# Study Questions on a Minibinder for the XisI Protein

Target, the XisI protein from Bacteroidota: MAEVKKYQDIILKVLEDYKGQFKKTSKDIQALIVADKENFHYQLMWLGWDGNRHIFTVITFLSIINGKIWVQQDSTEAGIANMLVEEGIPKSDIVLGYFPSDHRALTEFAAA

Starting binder, a 63-residue minibinder: NDEDNGNGKLTKAKLRRLAKKRREQLEELFERMIQYYKDKGYSDEEAEAKAEEDFKADTPGIQ

A model of the two together, with the target as the first chain:
Amino acid sequence: MAEVKKYQDIILKVLEDYKGQFKKTSKDIQALIVADKENFHYQLMWLGWDGNRHIFTVITFLSIINGKIWVQQDSTEAGIANMLVEEGIPKSDIVLGYFPSDHRALTEFAAA
Amino acid sequence: NDEDNGNGKLTKAKLRRLAKKRREQLEELFERMIQYYKDKGYSDEEAEAKAEEDFKADTPGIQ
């Protein structure tokens, strides 16, 4: 339980830090953090319009499940999991949830 | 190297270092996926082709 609050705080810090790397190049597109703290889901997304094209893109999506951080989507070049490790989260508490279970075992992160 | 950011902030230098690390991790994962298919009985060429197909399907698009 204490690890969940700690991990939530770290996730939100990482998302804010990463969001802060984007320059606002368009008035019609924003980087948006959406957090469901009650159910432990957190995302960063692009939202807006590029001319007539609707921009609705999840950049990264994370969940806390059974005390571990599941990276459900990660379109960052740097890797959100690596940013979490830089903040002190052990690799054994991070799951690359966008891989099927058999392939997660091949990563240096947790399989579940 | 973190000397650019005094506070542990996510800097452009840190992002470039982590991007290089992720590329290296993905290369190692690809090699392990090849071995995963060899362990299932595929030939070297078949294992590489299947690993390439799965790698592209499983890895999120880098944007």

All structures and all effects on binding described here are computed by a structure prediction model; none was measured in a laboratory.

## The first loop and the start of helix 1

Q: The first candidate carries L10F+R17Y+L18M+Y37W. Position 10 is in the loop before helix 1, and the others are on that helix. How does it compare with the starting design?

A: It is inferior by the score, so the start remains the best design so far. Binder Leu10 sits on target Asp17, Tyr18 and Met83; Phe10 shifts toward Val14, Met83 and Glu86. Binder Met18 keeps all of Leu18's contacts, and residue 37 has no firm contact either way. The clearest loss is at position 17, where Arg17 forms a salt bridge with target Glu86 and Tyr17 touches nothing steadily. Tyrosine's lack of charge may explain part of the result.

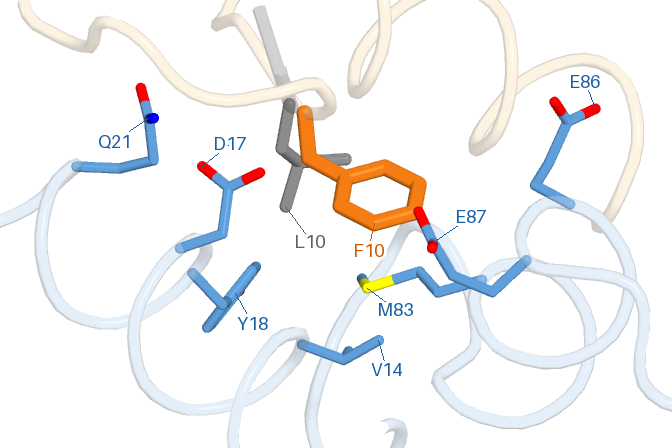
L10F beside target residues Val14, Asp17, Tyr18, Gln21, Met83, Glu86 and Glu87, with the old side chain gray, the new one orange and the target blue. Throughout, dashed lines are the polar contacts of just the one model drawn; the discussion ignores those that don't recur across predictions.

Q: What happens with L15I+Q25H+L29K on helix 1 and D54M on helix 2?

A: This candidate is predicted to be strongly deleterious and is dropped. The model finds no reliable placement for it, so only the old contacts can be read. In the best design so far, Leu15 lies against target Tyr18 and Gln21, Gln25 hydrogen-bonds to Asn82 and Glu108, Leu29 nestles among Phe99, Leu106 and Thr107, and Asp54 meets His103. A likely contributor is Lys29, which would bring a charge to a largely greasy site.

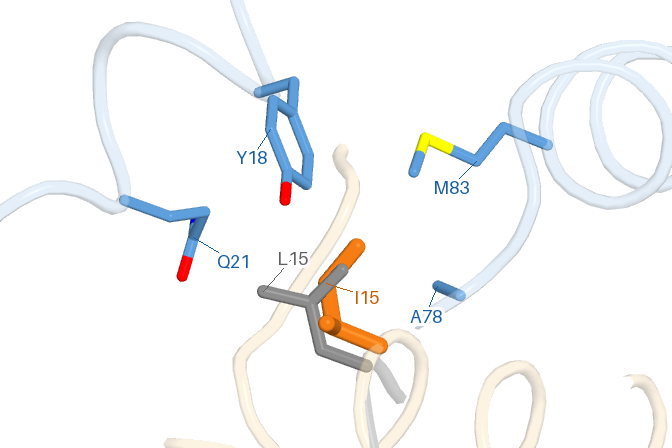
L15I beside target residues Tyr18, Gln21, Ala78 and Met83.

Q: Next come L18V+Q25Y+R32F on helix 1 and P60Y in the C-terminal loop. Do they help?

A: No; the candidate is far inferior by the score, again without a trustworthy pose, and is not kept. Binder Leu18 normally covers target Ala78, Asn82, Met83 and Glu86, while Pro60 rests on Gln73, Asp74 and Tyr98. Arg32 hydrogen-bonds to the backbone of Leu106 through its side chain. Phe32 cannot do that, which may matter, but four replacements came together and none can be blamed alone.

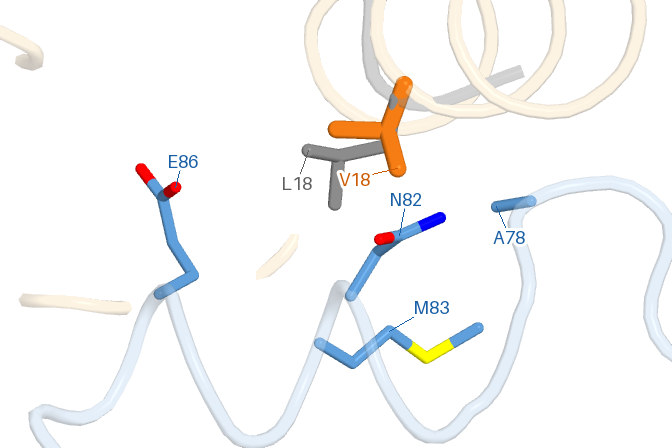
L18V beside target residues Ala78, Asn82, Met83 and Glu86.

Q: How does D2T+L15M+L18I+R23Q fare, with one replacement in the opening loop and three on helix 1?

A: It is predicted to be deleterious, and the start still leads. Residue 2 touches nothing steadily before or after. Binder Met15 trades target Gln21 for Ala78 and Met83, and Ile18 gives up Met83. Arg23 had a salt bridge with Glu77; Gln23 has no steady contact, plausibly because it is uncharged.

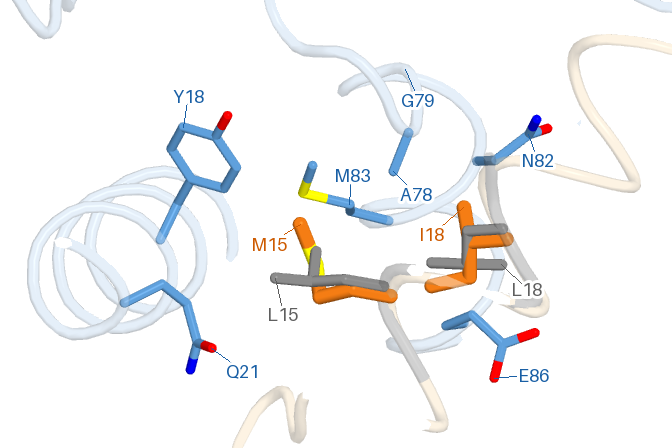
L18I+L15M beside target residues Tyr18, Gln21, Ala78, Gly79, Asn82, Met83 and Glu86.

Q: Consider L10E+R17M+L18V+R22L, which changes the first loop and three helix 1 positions. What does the model say?

A: By the score it is far inferior, and with no dependable pose it is set aside. In the best design so far, binder Arg22 has a salt bridge with target Asp74 and side-chain hydrogen bonds to the backbone of Asp74 and Thr76. Leu22 can offer neither. That loss may contribute, alongside those of Leu10, Arg17 and Leu18.

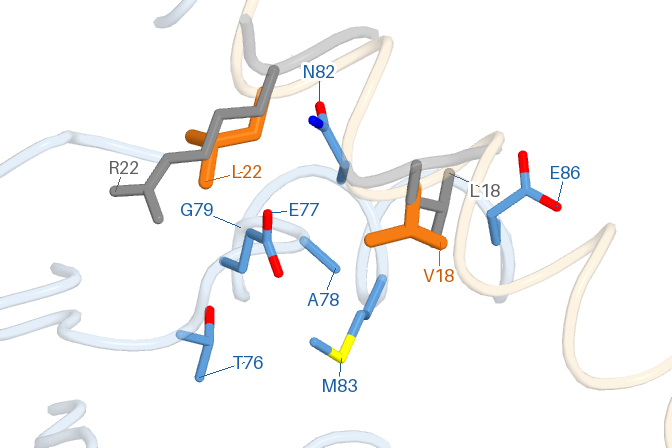
R22L+L18V, with the variant laid onto the earlier design's pose, beside target residues Thr76, Glu77, Ala78, Gly79, Asn82, Met83 and Glu86.

## The edge of the interface and the C-terminal tail

Q: D2S+Y37Q alters the opening loop and the far part of helix 1. Is either replacement felt?

A: The pair is superior by the score and becomes the best design so far. The contacts hardly explain it: residue 2 touches nothing steadily in either version, and binder Tyr37 only grazed target His103, a touch that Gln37 lacks. Perhaps a polar side chain suits this exposed spot better than an aromatic one.

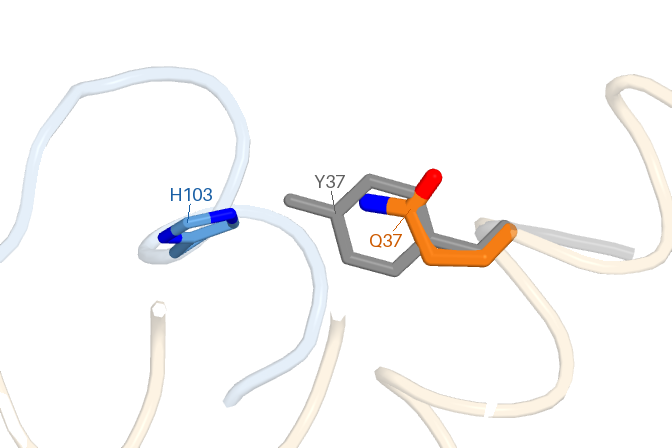
Y37Q beside target residue His103.

Q: What follows from K40S, late in helix 1, with Q63N at the binder's last residue?

A: The candidate is predicted to be deleterious, so Lys40 and Gln63 stay. Residue 40 has no steady contact before or after. Binder Gln63 rests on target Thr57 and Ser75 and shares a backbone-to-backbone hydrogen bond with Ser75; Asn63 loses all of this. Both side chains are amides, so polarity alone does not explain the change.

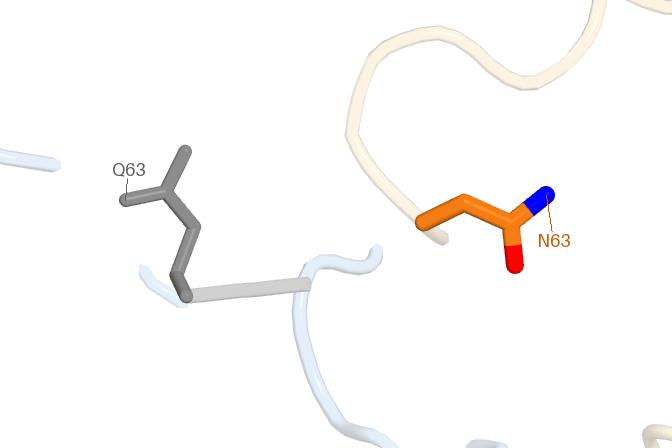
Q63N, with the old binder laid onto the new pose and no target residue close enough to be drawn.

Q: N7H+D58A+Q63E touches the first loop, helix 2 and the tail. Where does that leave the design?

A: Far behind: the candidate is predicted to be strongly deleterious and is rejected. Residue 7 makes only glancing contact in both versions. Binder Asp58 hydrogen-bonds to target His103 and lies against Phe99 and Pro100, whereas Ala58 reaches only Tyr98 and Phe99. Alanine's side chain cannot hydrogen-bond, a plausible part of the loss, though Glu63 also loses the tail's contacts with Ser75.

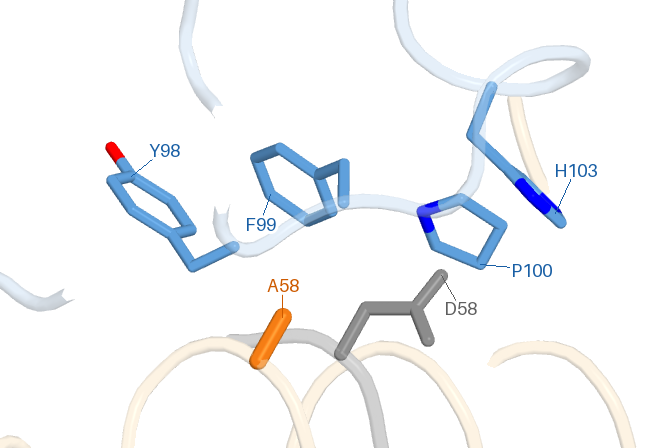
D58A beside target residues Tyr98, Phe99, Pro100 and His103.

Q: Can L15F on helix 1 combine well with Q63R at the tail?

A: The combination is inferior by the score and goes no further. Binder Phe15 keeps target Tyr18 and Gln21 and adds Ala78, so that site looks intact. Arg63, however, loses its hold on Ser75, and nearby Pro60 lets go of Asp74 and Tyr98. The contacts point toward the tail, but the pair does not separate the two effects.

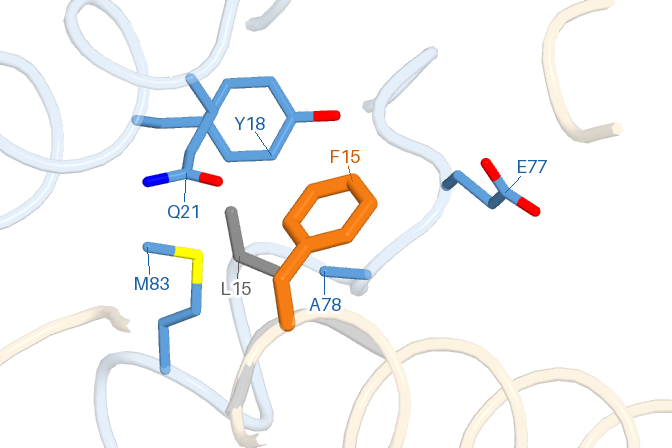
L15F beside target residues Tyr18, Gln21, Glu77, Ala78 and Met83.

Q: L29S+R32I on helix 1 joins P60Y in the C-terminal loop. What is the verdict?

A: It is predicted to be strongly deleterious, has no settled pose, and is discarded. Binder Leu29 fills a site beside target Phe99, Leu106 and Thr107. Serine is smaller and more polar, so it probably fills that site poorly. Ile32 would also lose Arg32's hydrogen bond to the backbone of Leu106.

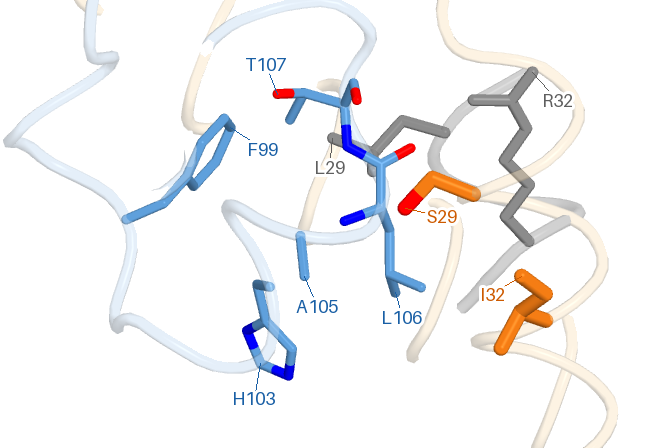
L29S+R32I, with the variant laid onto the earlier design's pose, beside target residues Phe99, His103, Ala105, Leu106 and Thr107.

## The middle of helix 1 and the loop after helix 2

Q: How does L15A+Q25L, entirely on helix 1, perform?

A: Much worse: it is far inferior by the score, and both old residues stay. Binder Ala15 only skims target Gln21 and Ala78, as expected of a small side chain. Leu25 finds Phe109 but gives up Gln25's hydrogen bonds to Asn82 and Glu108.

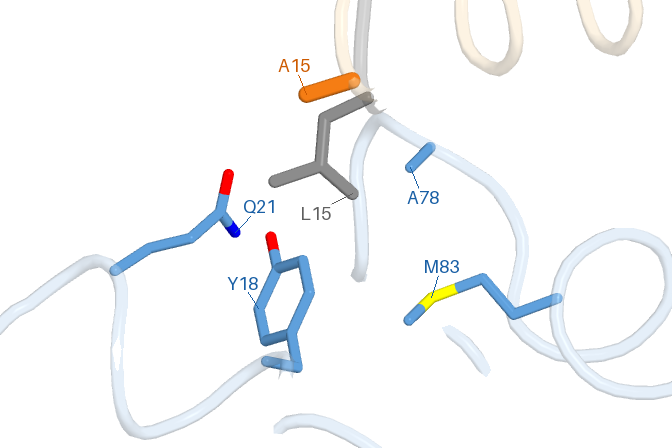
L15A beside target residues Tyr18, Gln21, Ala78 and Met83.

Q: R22Q+E48K+P60R+G61H spans both helices and the C-terminal loop. Does it change the standing?

A: It does; the candidate is predicted to be beneficial and becomes the best design so far. Binder Gln22 loses the salt bridge with target Asp74 but hydrogen-bonds to the backbone of Thr76 and Glu77 and still rests on Ala78. Lys48 and Arg60 have no steady contact. His61 hydrogen-bonds through its side chain to the backbone of Asp74 and lies against Tyr98. Glycine has no side chain to do this, which may be part of the gain, though no replacement is isolated.

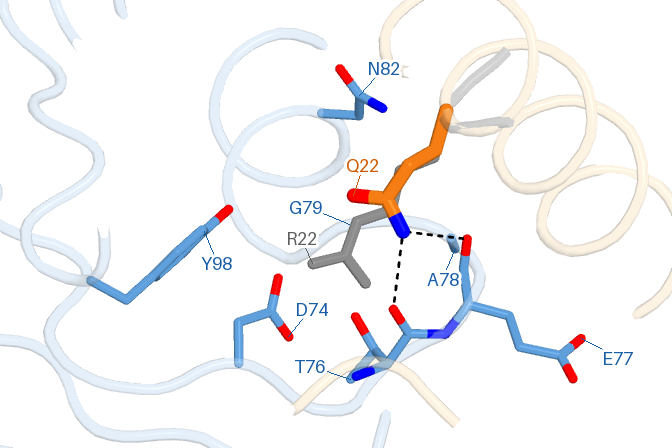
R22Q beside target residues Asp74, Thr76, Glu77, Ala78, Gly79, Asn82 and Tyr98.

Q: What about R17E+L18V+E28S+R32K, all on helix 1?

A: This one is inferior by the score and is not carried forward. Binder Val18 loses target Met83 and Glu86, and Lys32 keeps Leu106 but not the hydrogen bond to its backbone. Ser28 removes a like-charge approach to Glu108, yet the whole still falls short. At position 17, a negative glutamate cannot pair with negative Glu86 as arginine did, a probable handicap.

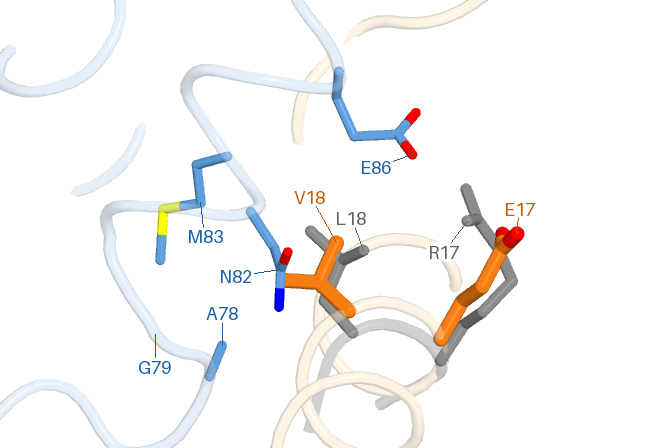
L18V+R17E beside target residues Ala78, Gly79, Asn82, Met83 and Glu86.

Q: Q25K+E28Y+Y36K on helix 1 comes with I62L near the tail. What is the outcome?

A: The candidate is predicted to be strongly deleterious, with no confident placement, and is abandoned. Binder Tyr36 hydrogen-bonds to target Asp102 and lies against Leu106. Lysine lacks the aromatic ring, so it may cover Leu106 less well. Gln25's hydrogen bond to Asn82 is also at stake, while Ile62 made only light contact.

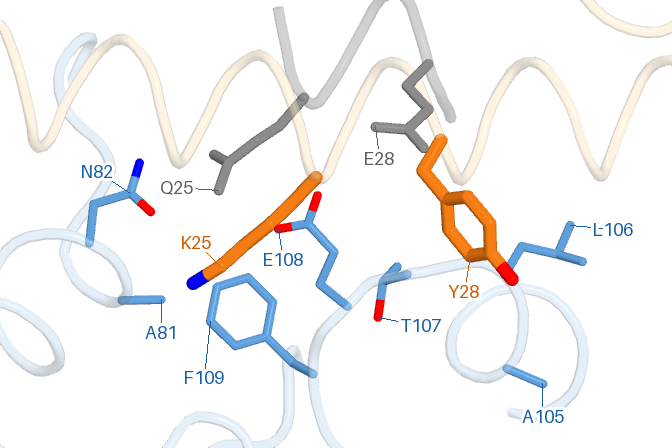
Q25K+E28Y, with the variant laid onto the earlier design's pose, beside target residues Ala81, Asn82, Ala105, Leu106, Thr107, Glu108 and Phe109.

Q: L15E+H61R+Q63E puts one replacement on helix 1 and two in the C-terminal loop. Better or worse?

A: Worse; the score places it below the best design so far, which stands. Binder Glu15 merely brushes target Tyr18, Gln21 and Ala78, and its charge probably suits leucine's site poorly. Arg61 swaps the contacts with Asp74 and Tyr98 for a hydrogen bond from its own backbone to Gln73. Glu63 keeps one backbone hydrogen bond to Ser75 but no longer rests on it.

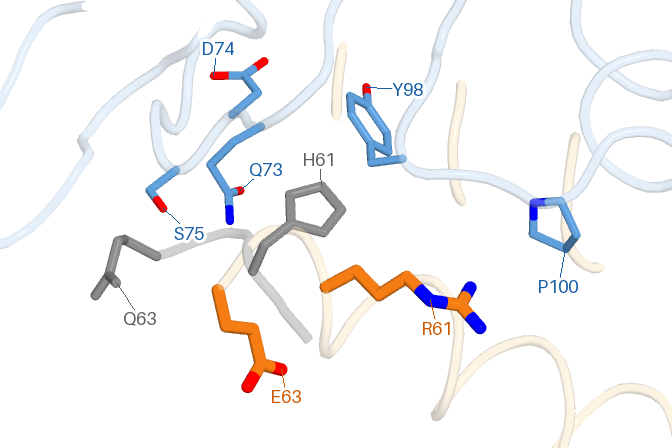
H61R+Q63E beside target residues Gln73, Asp74, Ser75, Tyr98 and Pro100.

## Around Phe99, His103 and Leu106

Q: L29F+M33L lies on helix 1 and A57E on helix 2. How does this candidate rank?

A: It is superior by the score and is carried forward as the best design so far. Binder Phe29 touches target Phe99, His103, Leu106 and Thr107, two more residues than Leu29 reached. Leu33 keeps Met33's contacts with His103 and Leu106, and residue 57 touches nothing steadily. The larger aromatic ring at 29 is a reasonable explanation, though not an isolated one.

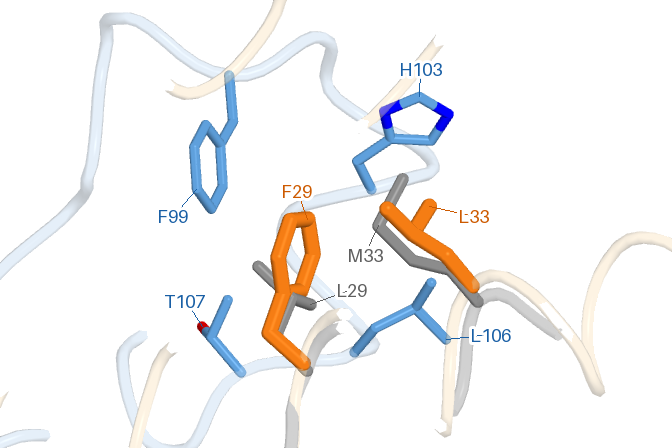
L29F+M33L beside target residues Phe99, His103, Leu106 and Thr107.

Q: What is predicted for D54Y on helix 2 with H61S in the loop after it?

A: A strongly deleterious effect, so neither is kept. Binder Asp54 sits against target His103, which Tyr54 only grazes; an acidic side chain may simply suit a histidine better. Ser61 loses His61's contact with Gln73, and Gln22 drops its hydrogen bonds to the backbone of Thr76 and Glu77.

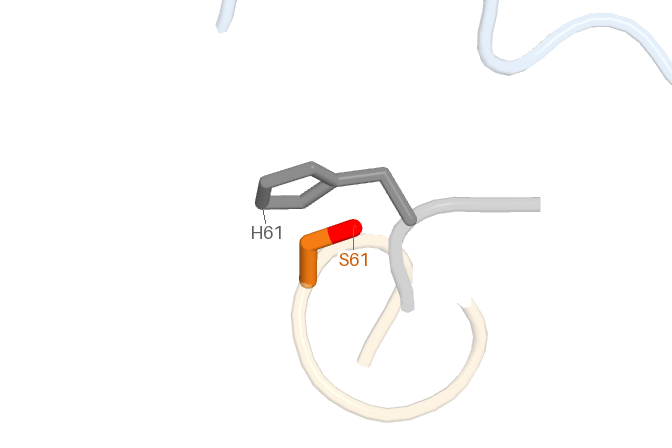
H61S, with the old binder laid onto the new pose and no target residue close enough to be drawn.

Q: Finally, how does L10F+L15V+Q25L+H61L do, from the first loop through helix 1 to the C-terminal loop?

A: It is far inferior by the score, and the best design so far is unchanged. Binder Phe10 still covers target Asp17, Tyr18 and Met83 but loses the backbone hydrogen bond to Gln21. Val15 and Leu61 make only light contact. Leu25 moves onto Phe109, and, being nonpolar, cannot replace Gln25's hydrogen bond to Asn82, a likely part of the cost.

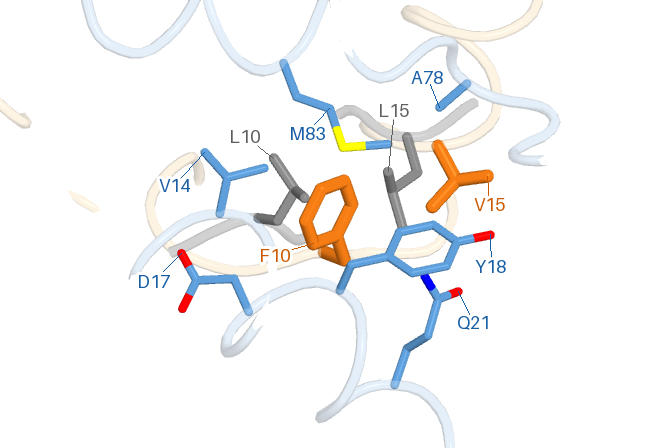
L10F+L15V beside target residues Val14, Asp17, Tyr18, Gln21, Ala78 and Met83.

## What this target wants from a binder

The overall best is the candidate with L29F+M33L+A57E, built on the two earlier gains, and it ranks far above the start.

Final design: NSEDNGNGKLTKAKLRRLAKKQREQLEEFFERLIQYQKDKGYSDEEAKAKAEEDFKEDTRHIQ

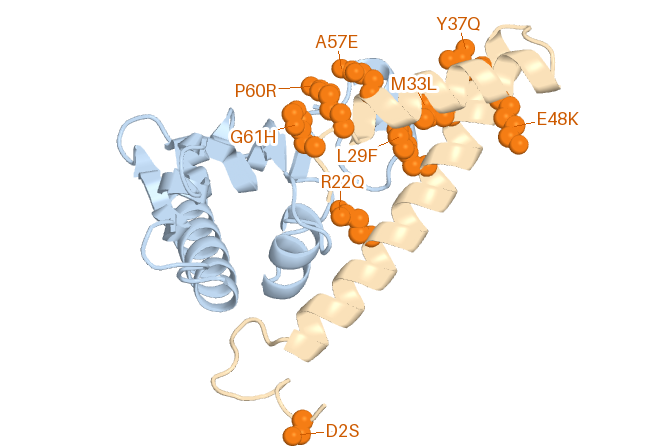
The whole final complex, with the target pale blue, the binder pale orange and the side chains that differ from the start shown as orange spheres.

The predictions favor leucine at binder positions 10, 15 and 18, against target Tyr18, Ala78 and Met83; every replacement tried there sits in a losing candidate, always in company. They favor a positive charge at 17 facing Glu86 and, on one trial, at 23 facing Glu77. Position 22 seems to need a side chain that can hydrogen-bond to the target backbone: glutamine appears in a gain, leucine in a large loss.

Farther along helix 1, Gln25 is best left alone, as is Arg32 beside Leu106. Position 29 wants a greasy side chain, with phenylalanine favored over leucine and with lysine and serine both in heavy losses. Tyr36, Asp54 and Asp58 look worth keeping around Asp102 and His103. In the tail, His61 and Gln63 are favored near Gln73 and Ser75. Replacements without steady contacts, such as those at 2, 37, 48 and 57, accompany gains that the contacts cannot assign. Because most replacements were tested in groups, these are leanings rather than rules.